Side-chain replacements in an antibody against a Rap1a domain protein

The target is a Rap1a immunity protein domain-containing protein from an unclassified Mesorhizobium.

Target sequence: MKYIIAVAVVLVSSQASKAAEGTQLLGACRELVGGLHSNNQTKDGINVPNTFTSGLCMGSMEMLQALSQLRFQGESRPALALCVPTEVRTTQYARIVVKYLDAHPEELHQDGSYLAYMALNSAFPCKEAQSAK

The binder is an antibody Fv, starting from these chains: VH: DVQLQESGPSLVKPSQTLSLTCSVTGDSVSSGLWSWIRKFPGNRLEYMGFVNTRGRAYYNPSLKSRISITRDTSKNQYYLDLNSVTTEDTATYYCANWSLAYWGQGTLVTVSA VL: DIVLTQSPATLSVTPGNSVSLSCRASQSIDESLHWYQQKSHESPRLLIKYAQFLESGIPSRFSGSGSGTDFTLSINSVETEDFGMYFCQQDYKLIDTFGGGTKLEIK

Modelled complex:
Amino acid sequence: MKYIIAVAVVLVSSQASKAAEGTQLLGACRELVGGLHSNNQTKDGINVPNTFTSGLCMGSMEMLQALSQLRFQGESRPALALCVPTEVRTTQYARIVVKYLDAHPEELHQDGSYLAYMALNSAFPCKEAQSAK
Amino acid sequence: DVQLQESGPSLVKPSQTLSLTCSVTGDSVSSGLWSWIRKFPGNRLEYMGFVNTRGRAYYNPSLKSRISITRDTSKNQYYLDLNSVTTEDTATYYCANWSLAYWGQGTLVTVSA
Amino acid sequence: DIVLTQSPATLSVTPGNSVSLSCRASQSIDESLHWYQQKSHESPRLLIKYAQFLESGIPSRFSGSGSGTDFTLSINSVETEDFGMYFCQQDYKLIDTFGGGTKLEIK
């Protein structure tokens, strides 16, 4: 999935589309995780609210999941220091992000992509020679 | 590789303030979240609180009037202050990162007259 | 105030046998449950993150399962080095809590 990195990195760092602030991301991901028992279905078999705001969170978590799988050619080490097991669901990503943002109310004006990265990096610190999947 | 090490007195008198230091190597205190945990005689663990990446602290409600967690990013250290201690505060104190993947060795603090 | 109840309090086992340790949460915590081992005079050691994910360097005889309120740590073919205390911990809320522990001892 090396080619997904290039697209995701551009989207994460782009100022032309103005990345969601931490406040917006927190609200979107709270709506997603608070509505997981709704009648809507995801491809993961978990009910997700069918709203634009929940879609923003889900899309952001799917991008982070793709980034976590990226490796430089010939390396098993994650390219972006995201050591998240491949089986972790994107709804779990969202819960991790919500907890991190709840612990950082003073940072919510910061870029949401940066904060989401920090959330996952804090939850899954890369130890020496961690499995890369 | 992240390493944490507790330091401070092993004996504190009742009504005094228990003060401990955690020295962090292999990571920056300013870029992480850092926790204090204690283990009482009888193997009961209690999460005491943490300090976030900007120095804001969050405490176990059972301790909130007595506890302070602070940091000094220039020394790469963070601290525990527990006021007005009693013999019930006798415990082994651990520092750890927020995900509790890295722990210090622990330091036994005895509170006695 | 999420209470984690571990059972049994003590589990005696002959090396080579398999065991399961239980942790029950007072409310749903989804998969936000982690397992630790602590041997005498040592710091706690993280074994399992988020109910099922084995920490790097932990032997594959350890496994975890569960979601919501009921969680299990399994040790397949217990070795003599496995005796000690086992704790569950939740990070669903900002302030973590621990279970009361299960002592695994030689029979």

The site centers on a largely helical stretch from Gln92 to Glu107, flanked by residues around Val88 and Phe124. Binder residues are always marked heavy or light, and unmarked residues belong to the target. Numbering is sequential along each chain, with no antibody scheme. All structures and binding effects here are inferred by computation, not observed. Each mutant is built on, and compared with, the best design so far, called the working design.

1. Problem: In CDR-L2, light Tyr50 rests on Gln92, Ile96 and Phe124, and light Phe53 on Pro85, Glu87 and Val88. Is light Tyr50Lys + Phe53Pro a predicted improvement over the starting design? Solution: No, it is a large step backward. No reliable binding pose emerges. Removing both rings probably leaves a largely nonpolar surface uncovered.

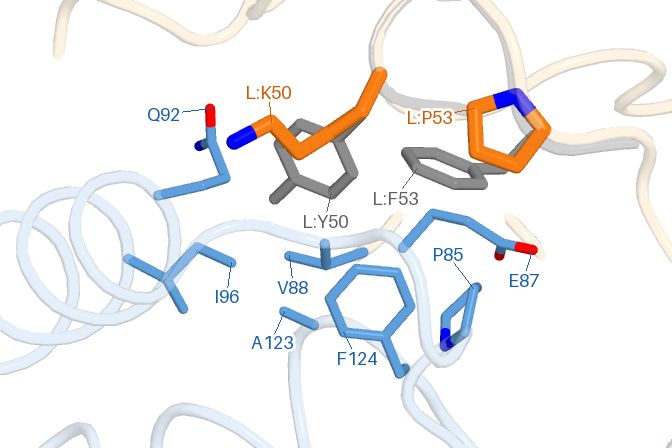
Light Tyr50Lys + Phe53Pro, overlaid on the earlier pose near Val88, Ile96 and Phe124, with old side chains gray, new ones orange and target residues blue. In every panel, a dashed line is a polar contact in that particular model; only those that persist from model to model count as bonds in the text.

2. Problem: In CDR-H2, heavy Thr53 hydrogen-bonds to His104 and heavy Arg54 forms a salt bridge with Glu107. In CDR-L3, light Lys93 bonds through its backbone to Lys99. Is heavy Thr53Lys + heavy Arg54Tyr + light Lys93Asn a predicted upgrade? Solution: Yes, and it becomes the working design. Heavy Lys53 reaches Tyr100 with a hydrogen bond, heavy Tyr54 lies along Glu106 and bonds to Glu107, and light Asn93 only grazes the target. Removing a positive charge near Arg95 and Lys99 may also help, but no replacement can be credited alone.

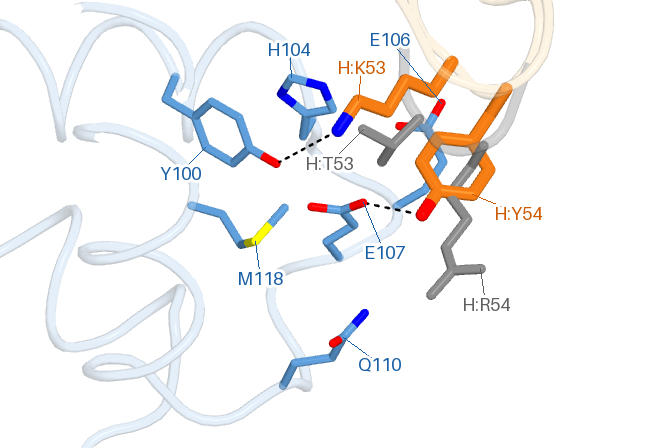
Heavy Thr53Lys + Arg54Tyr beside Tyr100, His104, Glu106 and Glu107.

3. Problem: Heavy Ser99 in CDR-H3 has no lasting contact, and light Ser28 in CDR-L1 just brushes His37. Does heavy Ser99Tyr + light Ser28Leu weaken or strengthen the predicted association? Solution: It strengthens it, and both replacements are kept. Heavy Tyr99 covers Ser122 and Ala123, while light Leu28 settles against His37. The larger side chains plausibly bury surface that serine cannot reach.

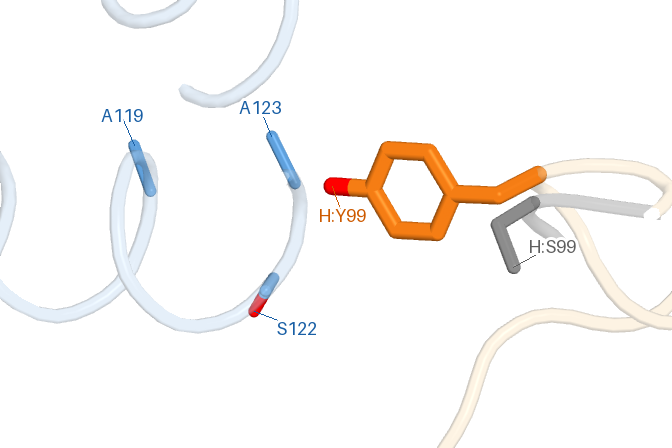
Heavy Ser99Tyr with Ala119, Ser122 and Ala123.

4. Problem: Heavy Tyr58 bonds to the backbone of Asp102 and Ala103, heavy Tyr99 covers Ser122 and Ala123, and light Leu94 touches Asp102 and Ala103. Say we make heavy Tyr58Phe + heavy Tyr99Phe + light Leu94Thr: gain, loss or no real change in predicted binding? Solution: No real change, so the working design stays. Heavy Phe58 gives up the hydrogen bonds but touches Ala103 and Pro105, heavy Phe99 covers the same patch, and light Thr94 loses contact. Neither hydroxyl seems essential.

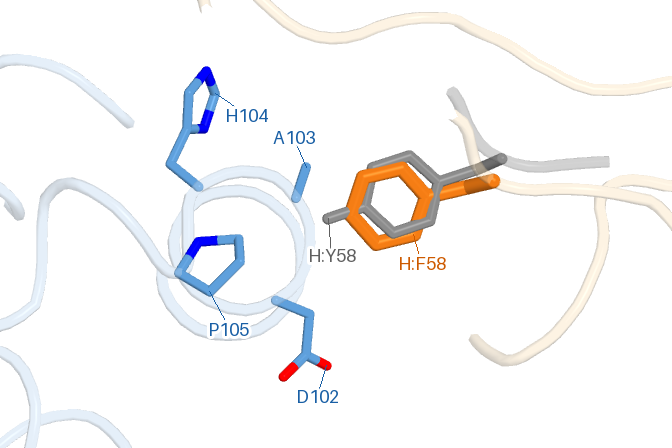
Heavy Tyr58Phe near Asp102, Ala103 and Pro105.

5. Problem: Heavy Leu33 in CDR-H1 touches His104, light Leu28 touches His37, and light Tyr92 in CDR-L3 contacts and bonds to His37 and Arg95. Is heavy Leu33Pro + light Leu28Phe + light Tyr92Asn a predicted improvement? Solution: Yes, and all are carried forward. Light Phe28 lies against Leu36, Ile46 and Arg95, light Asn92 bonds to Arg95, and heavy Pro33 still meets His104. Nearby, heavy Lys53 gains a salt bridge with Glu107. The phenyl ring suits its aliphatic neighbors, though its own share of the gain is unknown.

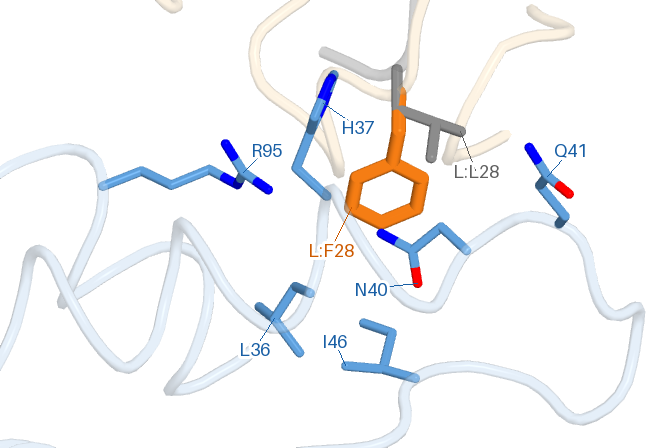
Light Leu28Phe among Leu36, His37, Ile46 and Arg95.

6. Problem: Heavy Tyr54 spans His104, Glu106 and Glu107. Light Tyr50 covers Gln92, Ile96, Ala123 and Phe124, and light Asp91 bonds through its backbone to Lys99. Is heavy Tyr54Ser + light Tyr50Trp + light Asp91Arg a predicted upgrade? Solution: No, a downgrade. Light Trp50 keeps the tyrosine's contacts, but heavy Ser54 reaches only Glu106, and light Arg91 brings positive charge close to Lys99. Lost coverage and repulsion are both plausible causes.

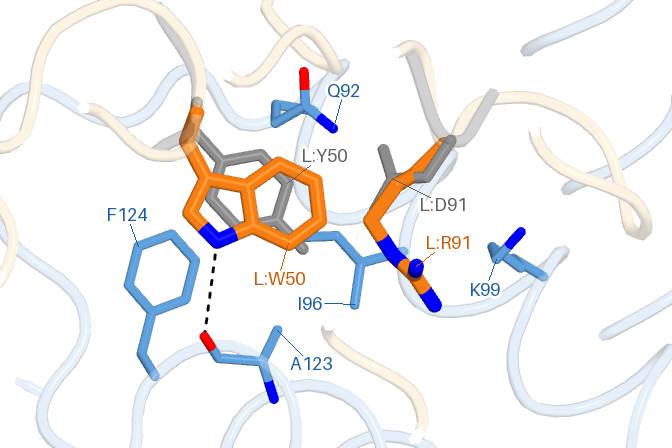
Light Tyr50Trp + Asp91Arg with Ile96, Lys99 and Phe124.

7. Problem: In CDR-L1, light Phe28 meets Leu36, Ile46 and Arg95, while light Glu31 pairs with Arg89 and bonds to Gln92. Does light Phe28Met + Glu31Gln weaken or strengthen the predicted association? Solution: It does neither, and the mutant is set aside. Light Met28 retains only Ile46. Light Gln31 loses the salt bridge but bonds to the backbone of Glu87 and Arg89, suggesting that hydrogen bonding can stand in for charge here.

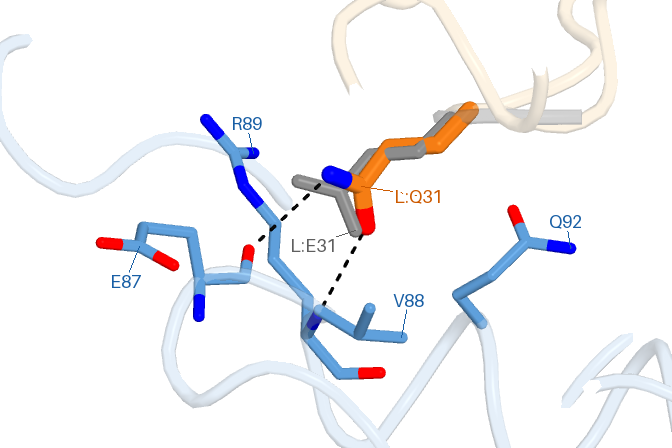
Light Glu31Gln beside Glu87, Arg89 and Gln92.

8. Problem: Light Glu31 engages Arg89 and Gln92, light Ser32 bonds to Gln92, and light Tyr50 covers the patch around Ile96. Say we make light Glu31Leu + Ser32Tyr + Tyr50Gln: gain, loss or no real change in predicted binding? Solution: A large loss. Light Leu31 makes no lasting contact, light Tyr32 meets Arg95 instead of Gln92, and light Gln50 offers only a hydrogen bond to Gln92. The mutant likely suffers from losing polar bonds and nonpolar cover together.

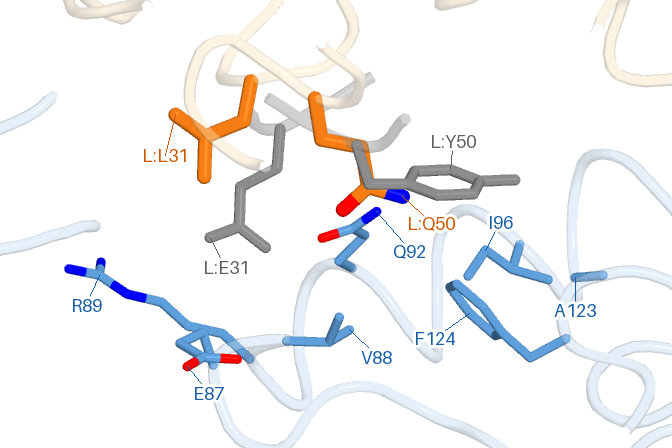
Light Glu31Leu + Tyr50Gln near Arg89, Gln92, Ile96 and Phe124.

9. Problem: Heavy Trp98 in CDR-H3 lies across Lys99, Tyr100, Ala103 and His104, and light Phe28 sits by Leu36 and Ile46. Is heavy Trp98Tyr + light Phe28Ser a predicted improvement? Solution: No, it is a step backward. Heavy Tyr98 holds only Lys99, and light Ser28 scarcely reaches His37 and Arg95. Either smaller side chain could be leaving too much surface exposed.

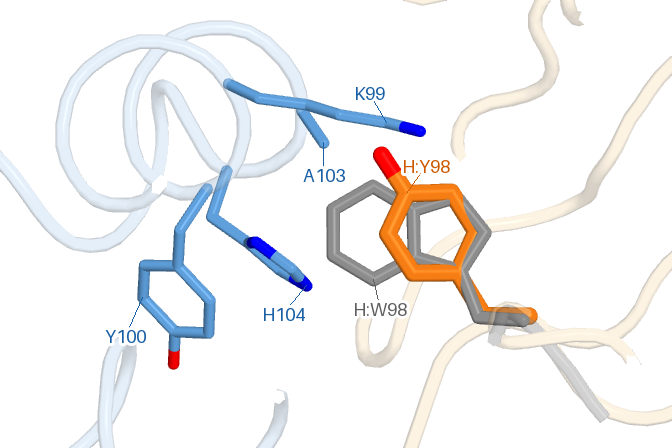
Heavy Trp98Tyr against Lys99, Tyr100, Ala103 and His104.

10. Problem: Light Asp30 forms salt bridges with Arg89 and Arg95 and bonds to Thr91, while light Asn93 bonds through its backbone to Lys99. Is light Asp30Glu + Asn93Ser a predicted upgrade? Solution: No, more of a sidegrade, and it is not kept. Light Glu30 retains Arg95 and Thr91, trading Arg89 for Ile46 and Gln92. Light Ser93 makes the same backbone bond. Preserving the charge and that bond probably keeps the balance.

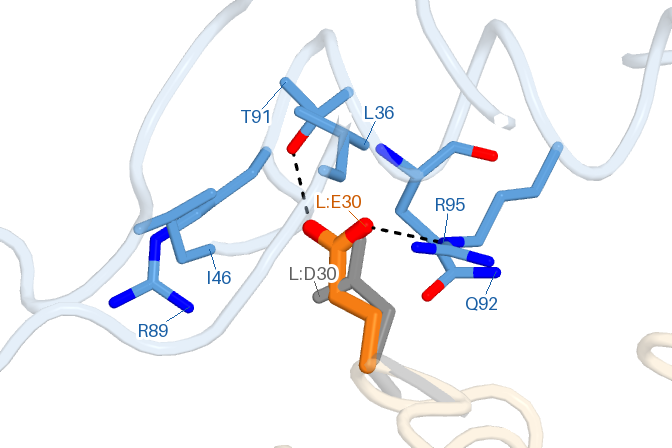
Light Asp30Glu among Ile46, Arg89, Thr91 and Arg95.

11. Problem: Heavy Pro33 touches His104, heavy Tyr102 in CDR-H3 has no stable contact, and light Phe28 meets Leu36, Ile46 and Arg95. Does heavy Pro33Gly + heavy Tyr102Glu + light Phe28Tyr weaken or strengthen the predicted association? Solution: It does neither, so the working design stands. Light Tyr28 keeps the ring's contacts and adds His37, while heavy Gly33 and heavy Glu102 hold nothing steadily. The proline's contact appears dispensable in this combination.

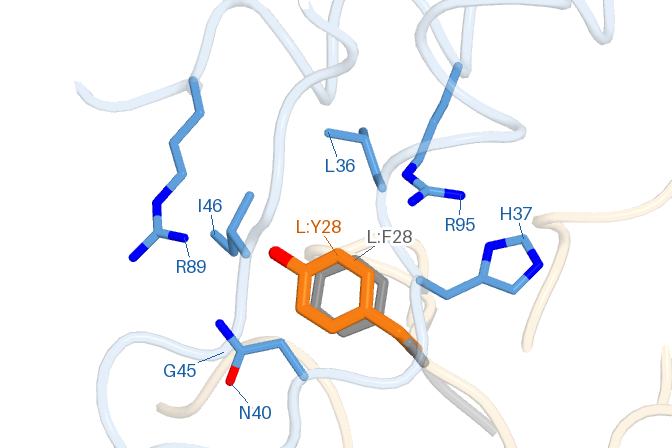
Light Phe28Tyr with Leu36, His37, Ile46 and Arg95.

12. Problem: Heavy Tyr54 bonds to Glu107, and light Glu31 pairs with Arg89. Say we make heavy Tyr54Glu + light Glu31Tyr: gain, loss or no real change in predicted binding? Solution: A loss. Heavy Glu54 places negative charge beside Glu107 and no longer touches His104. Light Tyr31 still bonds to Arg89 and Gln92, without the salt bridge. Since glutamine is tolerated at light position 31, repulsion from Glu107 is the likelier cause, though ring bulk may contribute.

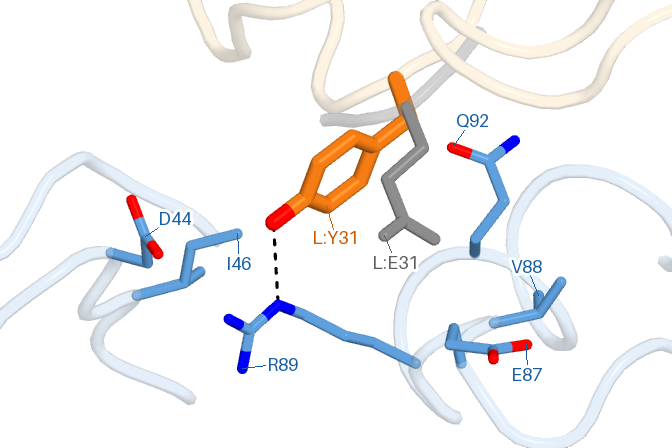
Light Glu31Tyr near Glu87, Arg89 and Gln92.

13. Problem: Light Ile29 skims Gln92 and Arg95, light Asp30 pairs with Arg89 and Arg95, and light Phe53 covers Pro85, Glu87 and Val88. Is light Ile29Leu + Asp30Gln + Phe53Asn a predicted improvement? Solution: No, it is a step backward. Light Leu29 remains marginal, light Gln30 bonds to Thr91 and Arg95 without salt bridges, and light Asn53 touches only Pro85. The missing charge, the missing ring or both may be responsible.

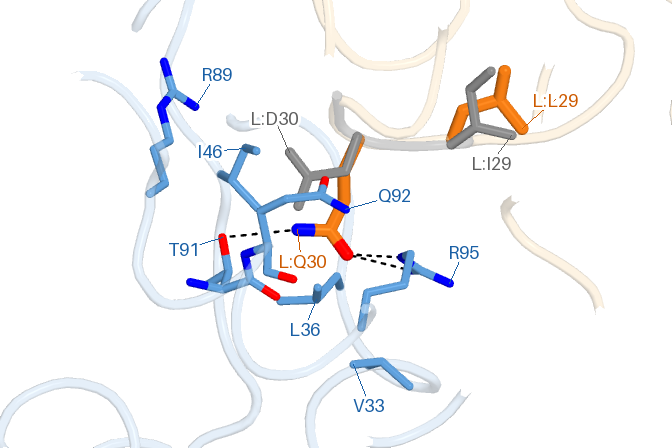
Light Ile29Leu + Asp30Gln by Arg89, Thr91 and Arg95.

14. Problem: Heavy Lys53 engages Tyr100, His104 and Glu107, heavy Arg56 pairs with Glu106, and light Ser32 bonds to Gln92 through backbone and side chain. Is heavy Lys53Arg + heavy Arg56Trp + light Ser32Asn a predicted upgrade? Solution: No, a downgrade. Heavy Arg53 keeps its polar partners but leaves His104, heavy Trp56 rests on Ala103 and Pro105 with no salt bridge, and light Asn32 loses the backbone bond. Neighboring CDR-H2 contacts also disappear, suggesting a poorer fit across that loop.

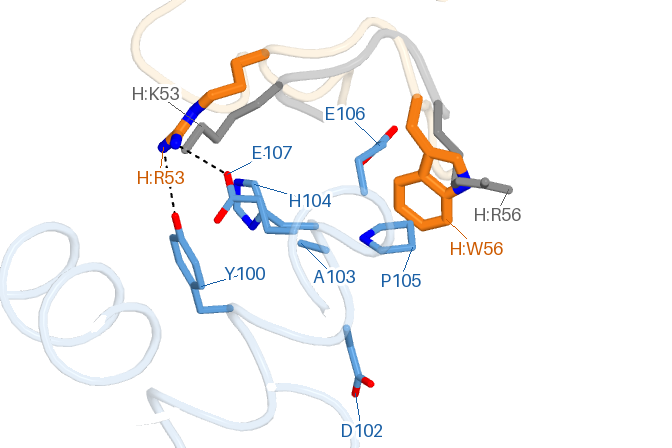
Heavy Lys53Arg + Arg56Trp along His104, Pro105, Glu106 and Glu107.

15. Problem: Heavy Asn52 bonds to Glu106 and the Ala103 backbone, heavy Tyr102 has no lasting partner, and light Phe53 covers Pro85, Glu87 and Val88. Does heavy Asn52Asp + heavy Tyr102Arg + light Phe53Val weaken or strengthen the predicted association? Solution: It weakens it. Heavy Asp52 loses those bonds and faces the like charge of Glu106, heavy Arg102 finds no partner, and light Val53 misses Val88. Exchanging a hydrogen-bond donor for an acid is a likely cost, as is the smaller nonpolar side chain.

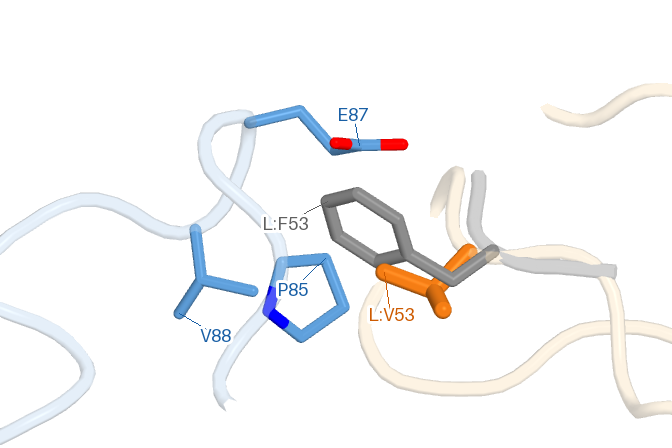
Light Phe53Val with Pro85, Glu87 and Val88.

16. Problem: Light Lys49, in the framework, touches Phe124, light Tyr50 covers the patch around Ile96, and light Asp91 bonds through its backbone to Lys99. Say we make light Lys49Trp + Tyr50Met + Asp91Gln: gain, loss or no real change in predicted binding? Solution: A large loss. The mutant has no dependable pose, so contacts cannot explain it. However, every large loss so far removes the ring at light position 50, hinting that it anchors the interface.

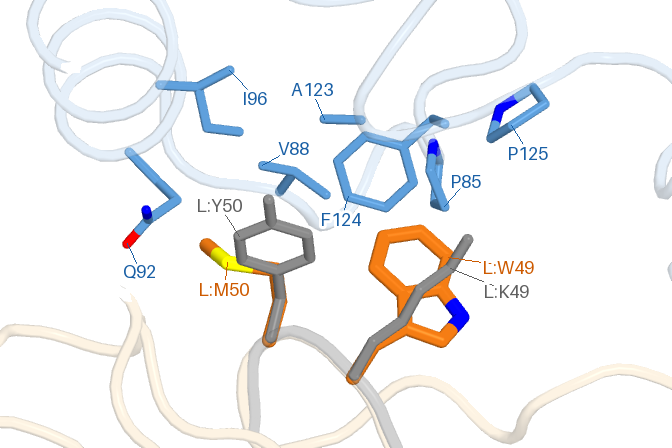
Light Lys49Trp + Tyr50Met, overlaid on the earlier pose near Ile96, Ala123 and Phe124.

17. Problem: Heavy Tyr58 touches and bonds to Ala103, heavy Tyr99 covers Ser122 and Ala123, and heavy Tyr102 has no stable contact. Is heavy Tyr58Arg + Tyr99Arg + Tyr102Trp a predicted improvement? Solution: No, it is on par and is not adopted. Heavy Arg58 bonds to the Asp102 backbone, heavy Arg99 lies on Ala123 and Pro125, and heavy Trp102 reaches Ala129. These positions seem to accept varied large side chains.

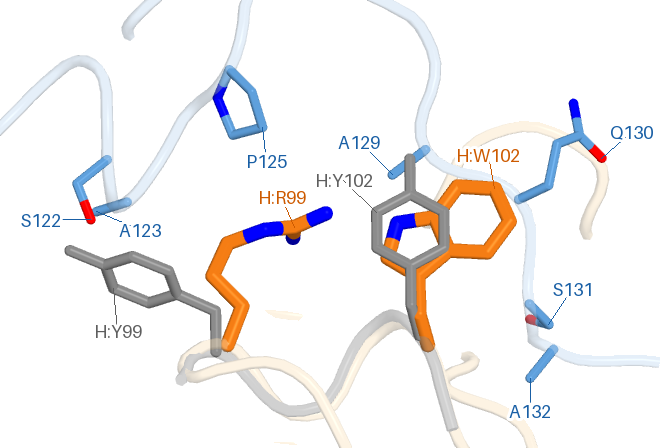
Heavy Tyr99Arg + Tyr102Trp near Ala123, Pro125 and Ala129.

The best design overall is mutant 5, which has a confidently modelled interface and is predicted to bind far better than the start. It carries heavy Leu33Pro + Thr53Lys + Arg54Tyr + Ser99Tyr and light Ser28Phe + Tyr92Asn + Lys93Asn.

Final sequences: VH: DVQLQESGPSLVKPSQTLSLTCSVTGDSVSSGPWSWIRKFPGNRLEYMGFVNKYGRAYYNPSLKSRISITRDTSKNQYYLDLNSVTTEDTATYYCANWYLAYWGQGTLVTVSA VL: DIVLTQSPATLSVTPGNSVSLSCRASQFIDESLHWYQQKSHESPRLLIKYAQFLESGIPSRFSGSGSGTDFTLSINSVETEDFGMYFCQQDNNLIDTFGGGTKLEIK

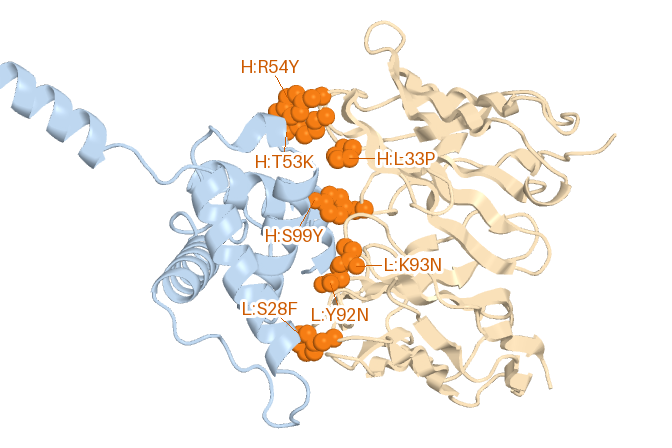
The final complex, with the target pale blue, the binder pale orange and side chains that differ from the start as orange spheres.

What does this target want? Every mutant combines replacements, so single-position preferences are inferences. The predictions favor aromatic cover from light Tyr50 over Ile96 and Phe124, light Phe53 over Pro85 and Val88, and heavy Trp98 between Lys99 and His104. They also favor a large nonpolar or aromatic side chain at light position 28, near Ile46, and a large one at heavy position 99, near Ala123.

The favored polar groups complement the site. Arg89 and Arg95 suit an acid at light position 30, while Arg89 and Gln92 suit glutamate or glutamine at light 31 and serine at light 32. Light Asp96, never varied, pairs with Lys99. Around Glu106 and Glu107, the preferred set is heavy Asn52, Lys53, Tyr54 and Arg56. Heavy positions 33, 58 and 102 look permissive.

The predictions argue against acids at heavy positions 52 and 54, positive charge at light 91, shrinking the aromatic contacts to small side chains and, most strongly, removing the ring at light 50.